Antibody Fv variants against a YlzJ-like protein

The site on this YlzJ-like protein from Bacilli poses a mixed chemical problem. Its strands and loops place aliphatic and aromatic side chains among both acids and bases, so a binder has to cover nonpolar surface without burying a charge that lacks a partner. All structures and binding outcomes here are a model's predictions, and none is measured in an assay.

Target: MILYTPLTQEEIFPEEENTNREYITYEGRSICVDKTAEGRYQLVQLLSTDPQDFLDDKFTPGRILP

Starting Fv: VH: EVQLVESGGGLVQPGRSLRLSCTASGFTLTYEYMSWVRQAPGKGLEWVAEIDDYEGNIHTEYAESVKGRFTISRDDSKSIVYLQMNSLRTEDTALYYCTRTDFELIKETKTLYTYMDVWGKGTTVTVSS VL: DIQMTQSPSSVSASVGDRVTITCRASQSISSALNWYQQKPGKAPKLLIYAASNLQSGVPSRFSGSGSGTDFTLTISSLQPEDFASYFCQQHNSYPYTFGGGTKVEME

Predicted structure:
């Protein structure tokens, strides 16, 4: 499996004390998200074996999901 | 109260253009995922387009049947979503609904599920010679 | 594109009847299936999301089941206000396709 991600090591492997991070499925893909103060989810990392997914700006780190 | 109101529909000839507006009230449009869904007379529902906008980073998706001809856009300061429809065809004749996509993370599946929770009343577009 | 095949296209029923509507996806959509009700001249209204979760304010006589490719909406005891059209929608991946609809009408 080849993981394609623009994130740094800290963003891929967050500190254990940073407990806002969750791994969820969105649009058929596994992603790592942070929960915002407004109760939404901000994309931290796309976990995909398809390199084309990393070209989809829907999966851009920093996006606020619905 | 949360409300979506569409406008700008009308009768136009094939090949012409039309711009639909969707005015949102009762919520802040910022970060919301908004869609257009259409329904041809006596027919089912067809998703047309979706837009979000995060601090100028716009993401849009289109149904294949309208890609290249329709453009979805938004003006969050005016709480309006637009659908610019170019090169209209008779098969574009429909009642056009504006919708808001909401979500829920279901813990059992760890999956973010989405659905259209708010619908406008629709605006009619008729494309006829 | 994921095709949603909905059946039947119409059903004639009486108040009190149990009504079952089915929806089949051309590939697995896991549980990413929504059900909408549309009364004549009105916009669609969400009934069920994620295959089986009732939207707030929807009567408990409505239920949904299924996962993968085969899904069912059931109305356990039809009421006069339930005569309407019903649509399934997959929201697993773009484009978010709808089933062809089922018109539930008075016998």
């Amino acid at each position: 499996m080849i993981l394609y991600t623009p994130l740094t090591q800290e963003e891929i492997f967050p500190e254990e004390e940073n407990t806002n991070r969750e791994y969820i499925t969105y649009e058929g893909r596994s992603i790592c998200v942070d929960k915002t103060a407004e109760g939404r989810y901000q994309l931290v990392q796309l976990l995909s074996t398809d390199p084309q997914d990393f070209l989809d700006d829907k999966f851009t780190p920093g996006r606020i999901l619905p | 109260e949360v409300q979506l109101v569409e406008s700008g529909g009308g009768l136009v000839q094939p090949g012409r253009s039309l711009r639909l507006s969707c005015t949102a009230s009762g919520f802040t449009l910022t970060y919301e995922y908004m869609s257009w869904v259409r329904q041809a007379p006596g027919k089912g529902l067809e998703w047309v387009a979706e837009i979000d906008d995060y601090e100028g980073n716009i993401h849009t998706e289109y149904a294949e049947s309208v890609k290249g001809r329709f453009t979805i856009s938004r003006d969050d300061s005016k709480s309006i979503v637009y659908l610019q429809m170019n090169s209209l065809r008779t098969e574009d004749t429909a009642l056009y609904y504006c919708t808001r996509t909401d979500f829920e993370l279901i813990k059992e599946t760890k999956t973010l599920y989405t659905y259209m929770d708010v619908w406008g009343k629709g605006t009619t577009v008729t494309v006829s010679s | 594109d994921i095709q949603m095949t909905q059946s039947p296209s119409s059903v004639s029923a009486s108040v009190g009847d149990r009504v079952t509507i089915t929806c089949r996806a051309s590939q697995s959509i896991s549980s990413a299936l929504n059900w909408y009700q549309q009364k004549p001249g009105k916009a669609p209204k969400l009934l069920i999301y994620a295959a089986s979760n009732l939207q707030s304010g929807v009567p408990s006589r409505f239920s949904g089941s299924g996962s993968g490719t085969d899904f069912t909406l059931t109305i356990s005891s039809l009421q006069p206000e339930d005569f309407a059209s019903y649509f399934c929608q997959q929201h697993n991946s773009y484009p978010y396709t709808f089933g062809g609809g089922t018109k539930v009408e008075m016998e």

Antibody residues carry H: for the heavy chain or L: for the light chain, and target residues have no prefix. Numbering is sequential along each chain. Every mutant is made from and compared with the template, the best design so far.

H:p.Tyr54Asp, in CDR-H2, is predicted to be tolerated. The tyrosine lies against Gly62 and Ile64, whereas aspartate meets Arg63 and Ile64 and hydrogen-bonds to the Ile64 backbone. The new bond may offset the loss of the ring. The starting Fv remains the template.

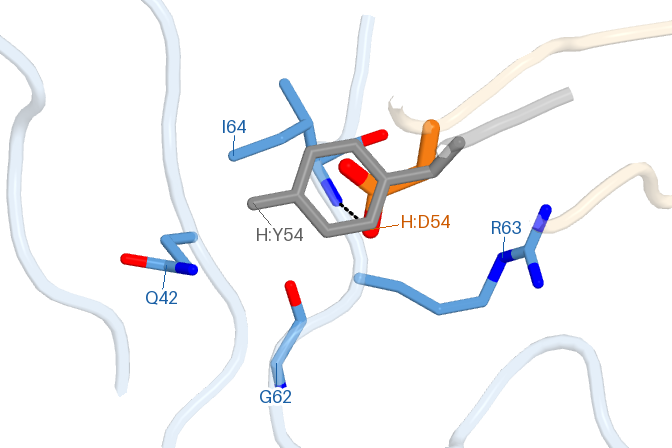
H:p.Tyr54Asp, with the old side chain in gray, the new one in orange and target residues Gln42, Gly62, Arg63 and Ile64 in blue. The close-ups each come from a single predicted structure, whose polar contacts are dashed; the description keeps to bonds found in a majority of the models.

With H:p.Leu105Ala, in CDR-H3, predicted affinity decreases. Leucine covers Ile24 and Tyr41 on the target's strands, and with alanine the model cannot place the antibody reliably. A methyl group is probably too small to span this hydrophobic patch.

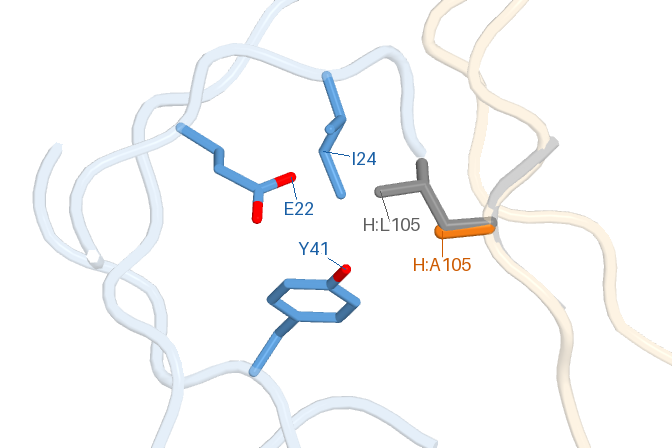
H:p.Leu105Ala beside Glu22, Ile24 and Tyr41.

Pairing H:p.Tyr31Gly in CDR-H1 with L:p.Asn92Tyr in CDR-L3 leaves predicted binding about the same. Glycine keeps the backbone hydrogen bond to Arg40 but gives up contact with Ile64. The new tyrosine rests on Glu27 and Gly28, which asparagine only grazes. The effects may cancel or both be small, and neither mutation is kept.

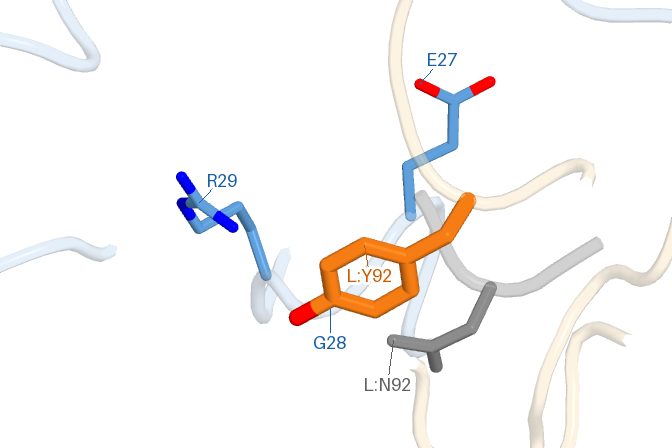
L:p.Asn92Tyr near Glu27, Gly28 and Arg29.

The calculation is indifferent to H:p.Tyr31Phe combined with L:p.Ser93Ala in CDR-L3. Phenylalanine also retains the backbone bond to Arg40 and loses Ile64, while alanine drops serine's faint contact with Glu27. Neither hydroxyl appears essential, and the template stands.

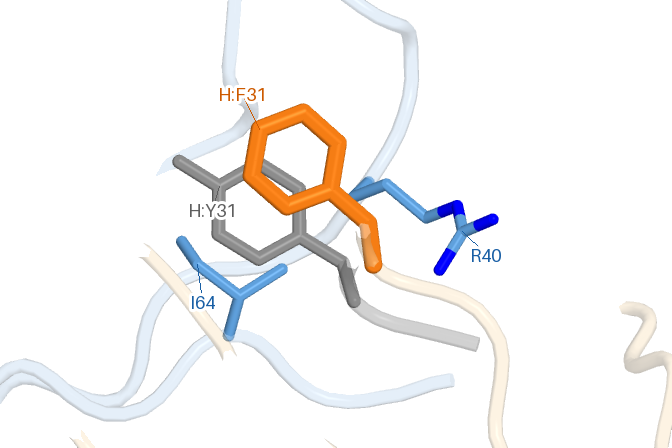
H:p.Tyr31Phe with Arg40 and Ile64.

H:p.Tyr54Asn together with H:p.Lys110Gly in CDR-H3 makes little difference to predicted affinity and is not carried forward. Like aspartate, asparagine trades Gly62 for Arg63 and bonds to the Ile64 backbone. H:Asn57 gains a hydrogen bond to Arg63, and H:Tyr31 now packs against Arg40 instead of bonding to it. H:Gly110 preserves the main-chain pairing with Thr25, which suggests that the lysine side chain is dispensable.

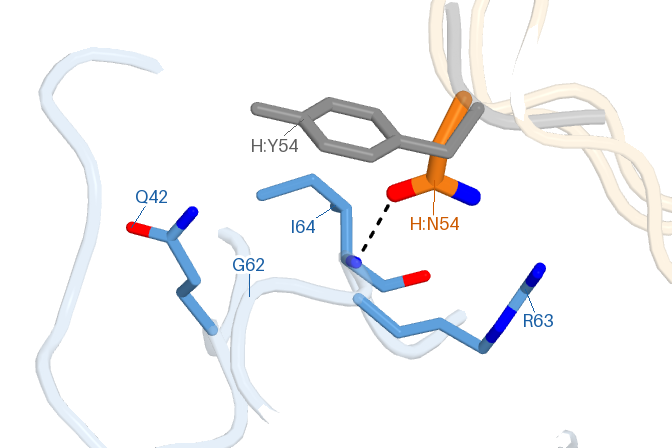
H:p.Tyr54Asn among Gln42, Gly62, Arg63 and Ile64.

The mutant carrying H:p.Leu112Ile in CDR-H3 and L:p.Tyr96Arg in CDR-L3 is less likely to bind, by the model. In the template, H:Leu112 pairs its backbone with that of Thr25 and nestles among Tyr26, Tyr41 and Leu65, while L:Tyr96 lies against Glu27 and hydrogen-bonds to it. The mutant yields no dependable complex, and either mutation or both could be responsible.

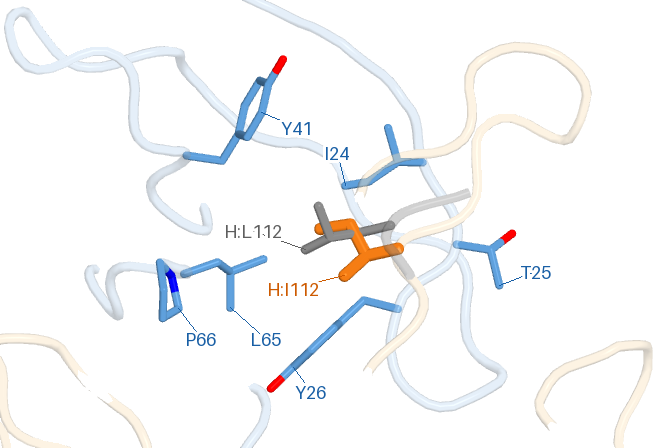
H:p.Leu112Ile with Thr25, Tyr26, Tyr41 and Leu65.

Predicted binding is stronger with L:p.Tyr94Thr, in CDR-L3. Tyrosine presses against Lys58, which the smaller threonine hardly reaches, and Lys58 now forms a salt bridge with the framework residue H:Glu61. Removing the ring plausibly frees the lysine to find an acidic partner. This mutant becomes the template.

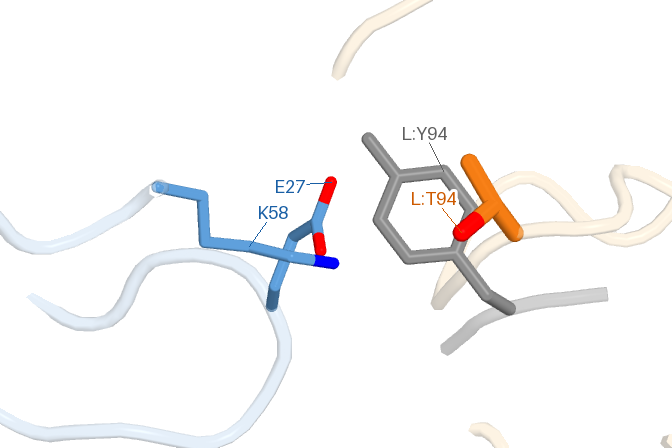
L:p.Tyr94Thr near Glu27 and Lys58.

H:p.Leu105Trp is predicted to be severely damaging. Leucine's fit against Ile24 and Tyr41 gives way to a complex that the model cannot settle. Since alanine is also disfavored, the patch seems to select for size and shape, with the indole probably too bulky.

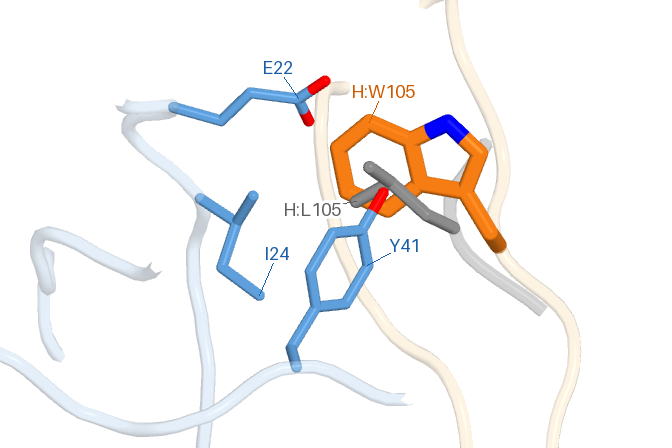
H:p.Leu105Trp beside Glu22, Ile24 and Tyr41.

For H:p.Leu105Asp, predicted affinity decreases sharply. No reliable arrangement emerges, so the reason is an inference: aspartate would replace leucine's nonpolar contact with Ile24 and Tyr41 by a charge that is costly to bury, close to the acidic Glu22.

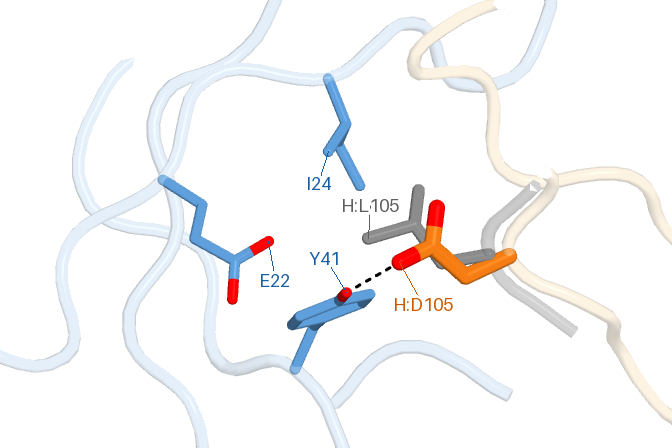
H:p.Leu105Asp with Glu22, Ile24 and Tyr41.

The calculation strongly disfavors H:p.Leu112Val. It finds no trustworthy placement to compare with leucine's seat among Tyr26, Tyr41 and Leu65. Valine is shorter and, like the isoleucine tried earlier, branches at the beta carbon, so leucine's more distant branch may be what fills this space.

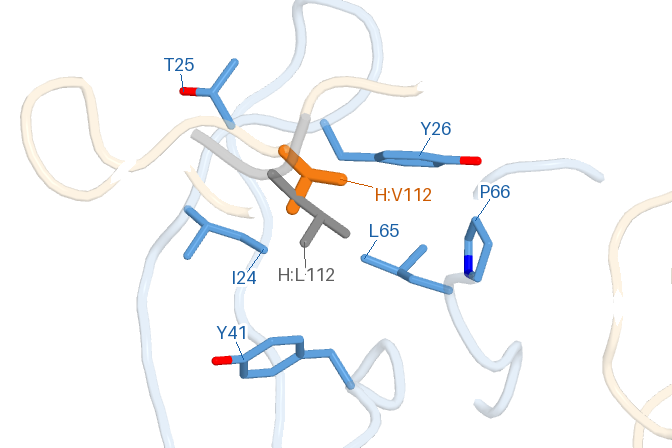
H:p.Leu112Val among Thr25, Tyr26, Tyr41 and Leu65.

L:p.His91Lys, in CDR-L3, is predicted to be advantageous and joins the template. Histidine makes no consistent target contact, and lysine only brushes Glu27, while H:Phe103 loses its contact with Tyr41. Attraction between lysine and glutamate may contribute, but the contacts alone do not explain the gain.

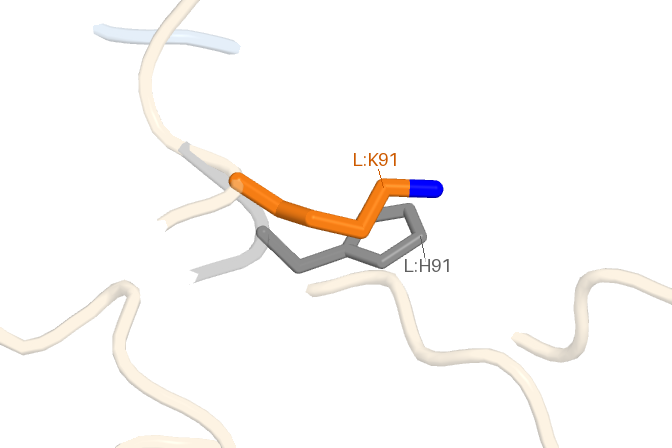
L:p.His91Lys, with no target residue close enough to be drawn.

With H:p.Tyr33Phe, in CDR-H1, predicted binding is weaker. Both rings lie on Leu65 and Pro66, but only tyrosine hydrogen-bonds to Arg63 and the Ile64 backbone. A ring without its hydroxyl may screen those polar groups from water while offering them no partner.

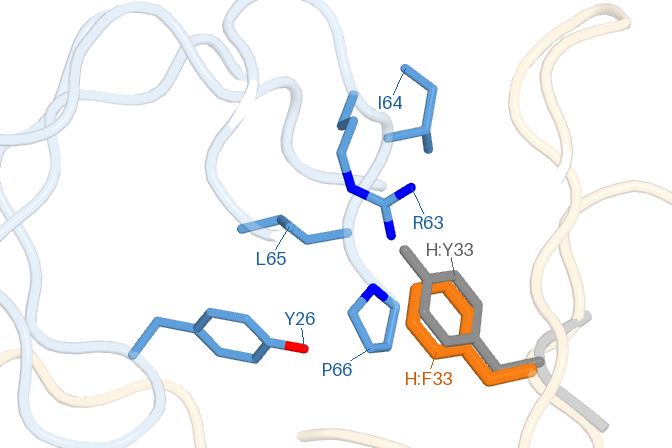
H:p.Tyr33Phe beside Arg63, Ile64, Leu65 and Pro66.

H:p.Tyr54Asp, repeated on the current template, is again neutral in the calculation and is not kept. Here tyrosine hydrogen-bonds to Glu38 and touches Ile64, whereas aspartate has no lasting contact with the target. The tyrosine's interactions appear to add little.

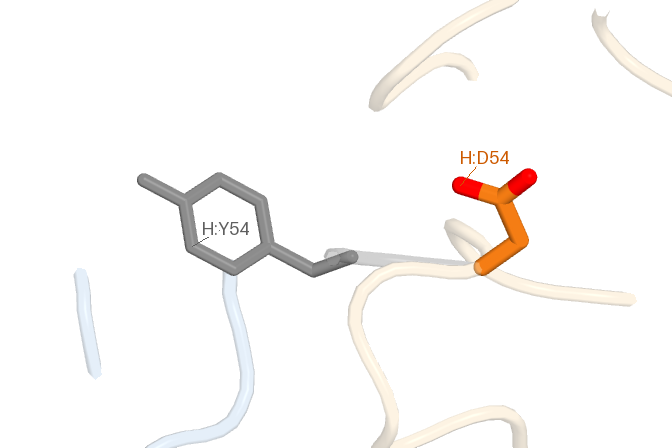
H:p.Tyr54Asp, with the old binder laid onto the new pose and no target residue near enough to draw.

Predicted affinity holds steady with L:p.Asn92Lys. Asparagine skims Glu27, Gly28 and Arg29, and lysine skims only the first two, forming no salt bridge. H:Tyr54 picks up contacts with Gly62 and Arg63 to no evident benefit, and the template is unchanged.

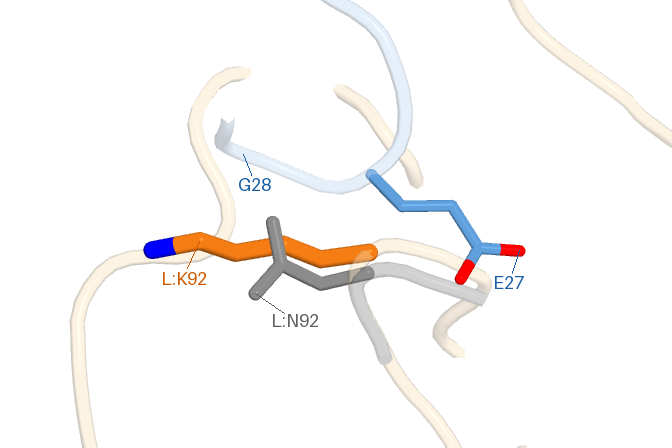
L:p.Asn92Lys near Glu27 and Gly28.

The model tolerates H:p.Tyr33Thr without preferring it to the template. Threonine gives up both of tyrosine's hydrogen bonds and its packing on Leu65 and Pro66, leaving only glancing contact with Arg40 and Pro66. Lost bonds alone therefore cannot account for the phenylalanine result. A small polar residue may let water reach groups that a nonpolar ring would cover.

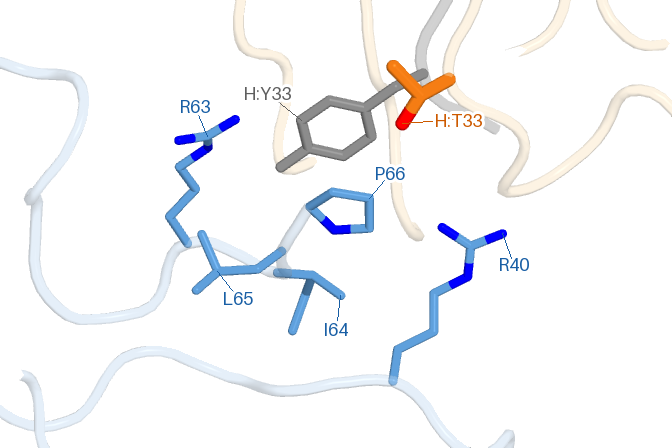
H:p.Tyr33Thr with Arg40, Arg63, Ile64, Leu65 and Pro66.

Combining H:p.Tyr33Thr with H:p.Tyr54Asn makes the antibody more likely to bind, by the model, and both mutations enter the template. H:Thr33 replaces the tyrosine's contacts with a hydrogen bond to the Pro66 backbone. H:Asn54 gives up the bond to Glu38, lies against Arg63 and Ile64, and takes over the Ile64 backbone bond from H:Tyr33. Elsewhere H:Phe103 regains Tyr41, while packing is lost between H:Tyr31 and Glu38, H:His59 and Arg63, and H:Leu112 and Ile24. Threonine alone is neutral, as is the earlier pair containing asparagine, so the benefit may depend on the two together.

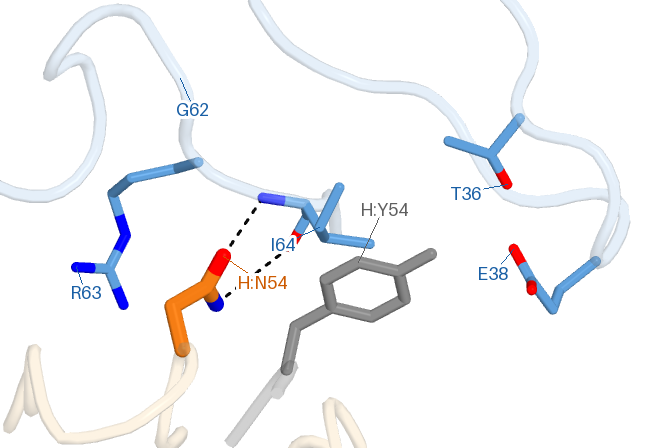
H:p.Tyr54Asn among Glu38, Gly62, Arg63 and Ile64.

H:p.Asp52Thr, in CDR-H2, leaves predicted binding essentially level and is not adopted. Aspartate forms a salt bridge with Arg63, whereas threonine makes only marginal contact with Arg63, Ile64 and Pro66. The bridge may return little more than the cost of drawing its charges out of water.

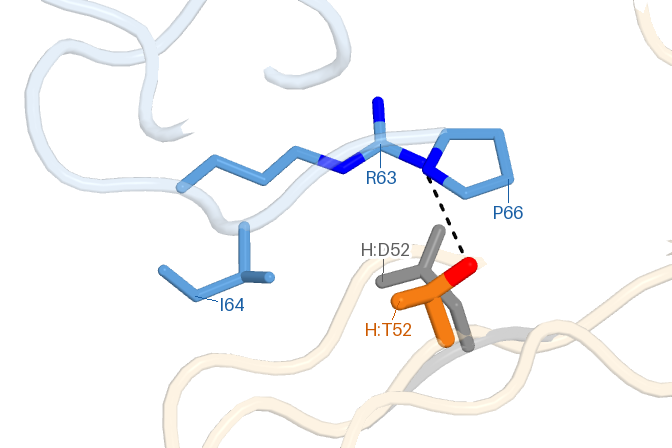
H:p.Asp52Thr beside Arg63, Ile64 and Pro66.

The best design overall carries H:p.Tyr33Thr, H:p.Tyr54Asn, L:p.His91Lys and L:p.Tyr94Thr. Its predicted binding is far stronger than that of the starting Fv, and its interface is modelled with confidence.

Final Fv: VH: EVQLVESGGGLVQPGRSLRLSCTASGFTLTYETMSWVRQAPGKGLEWVAEIDDNEGNIHTEYAESVKGRFTISRDDSKSIVYLQMNSLRTEDTALYYCTRTDFELIKETKTLYTYMDVWGKGTTVTVSS VL: DIQMTQSPSSVSASVGDRVTITCRASQSISSALNWYQQKPGKAPKLLIYAASNLQSGVPSRFSGSGSGTDFTLTISSLQPEDFASYFCQQKNSTPYTFGGGTKVEME

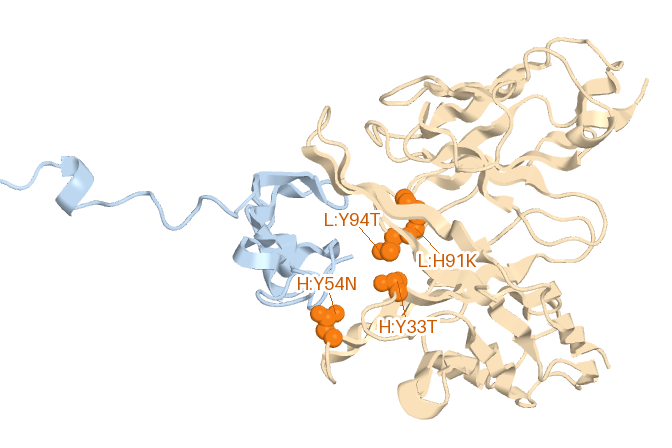
The whole final complex, with the target in pale blue, the antibody in pale orange and the side chains that differ from the start as orange spheres.

Against this target, the predictions favor a hydrophobic CDR-H3 core, with H:Leu105 on Ile24 and Tyr41 and H:Leu112 among Tyr26, Tyr41 and Leu65. Leucine is preferred to every replacement tried at both positions. H:Phe103 adds packing on Arg40, Tyr41 and Pro66, and the backbones of H:Lys110 and H:Leu112 pair with Thr25.

Around that core, the model favors the small polar pair H:Thr33 and H:Asn54 for bonding to the target's loop backbone, L:Lys91 near Glu27, and a compact L:Thr94 beside Lys58, which ends up bridged to H:Glu50 and H:Glu61. H:Glu32 with Arg40, H:Lys107 with Glu22 and L:Tyr96 with Glu27 also line the polar rim, though no mutant isolates their contributions. H:Tyr31, H:Asp52, H:Lys110, L:Asn92 and L:Ser93 accept the substitutions tried. The predictions argue against a tiny, bulky or acidic replacement for H:Leu105, valine and possibly other beta-branched residues for H:Leu112, and a ring with no hydroxyl at heavy-chain position 33.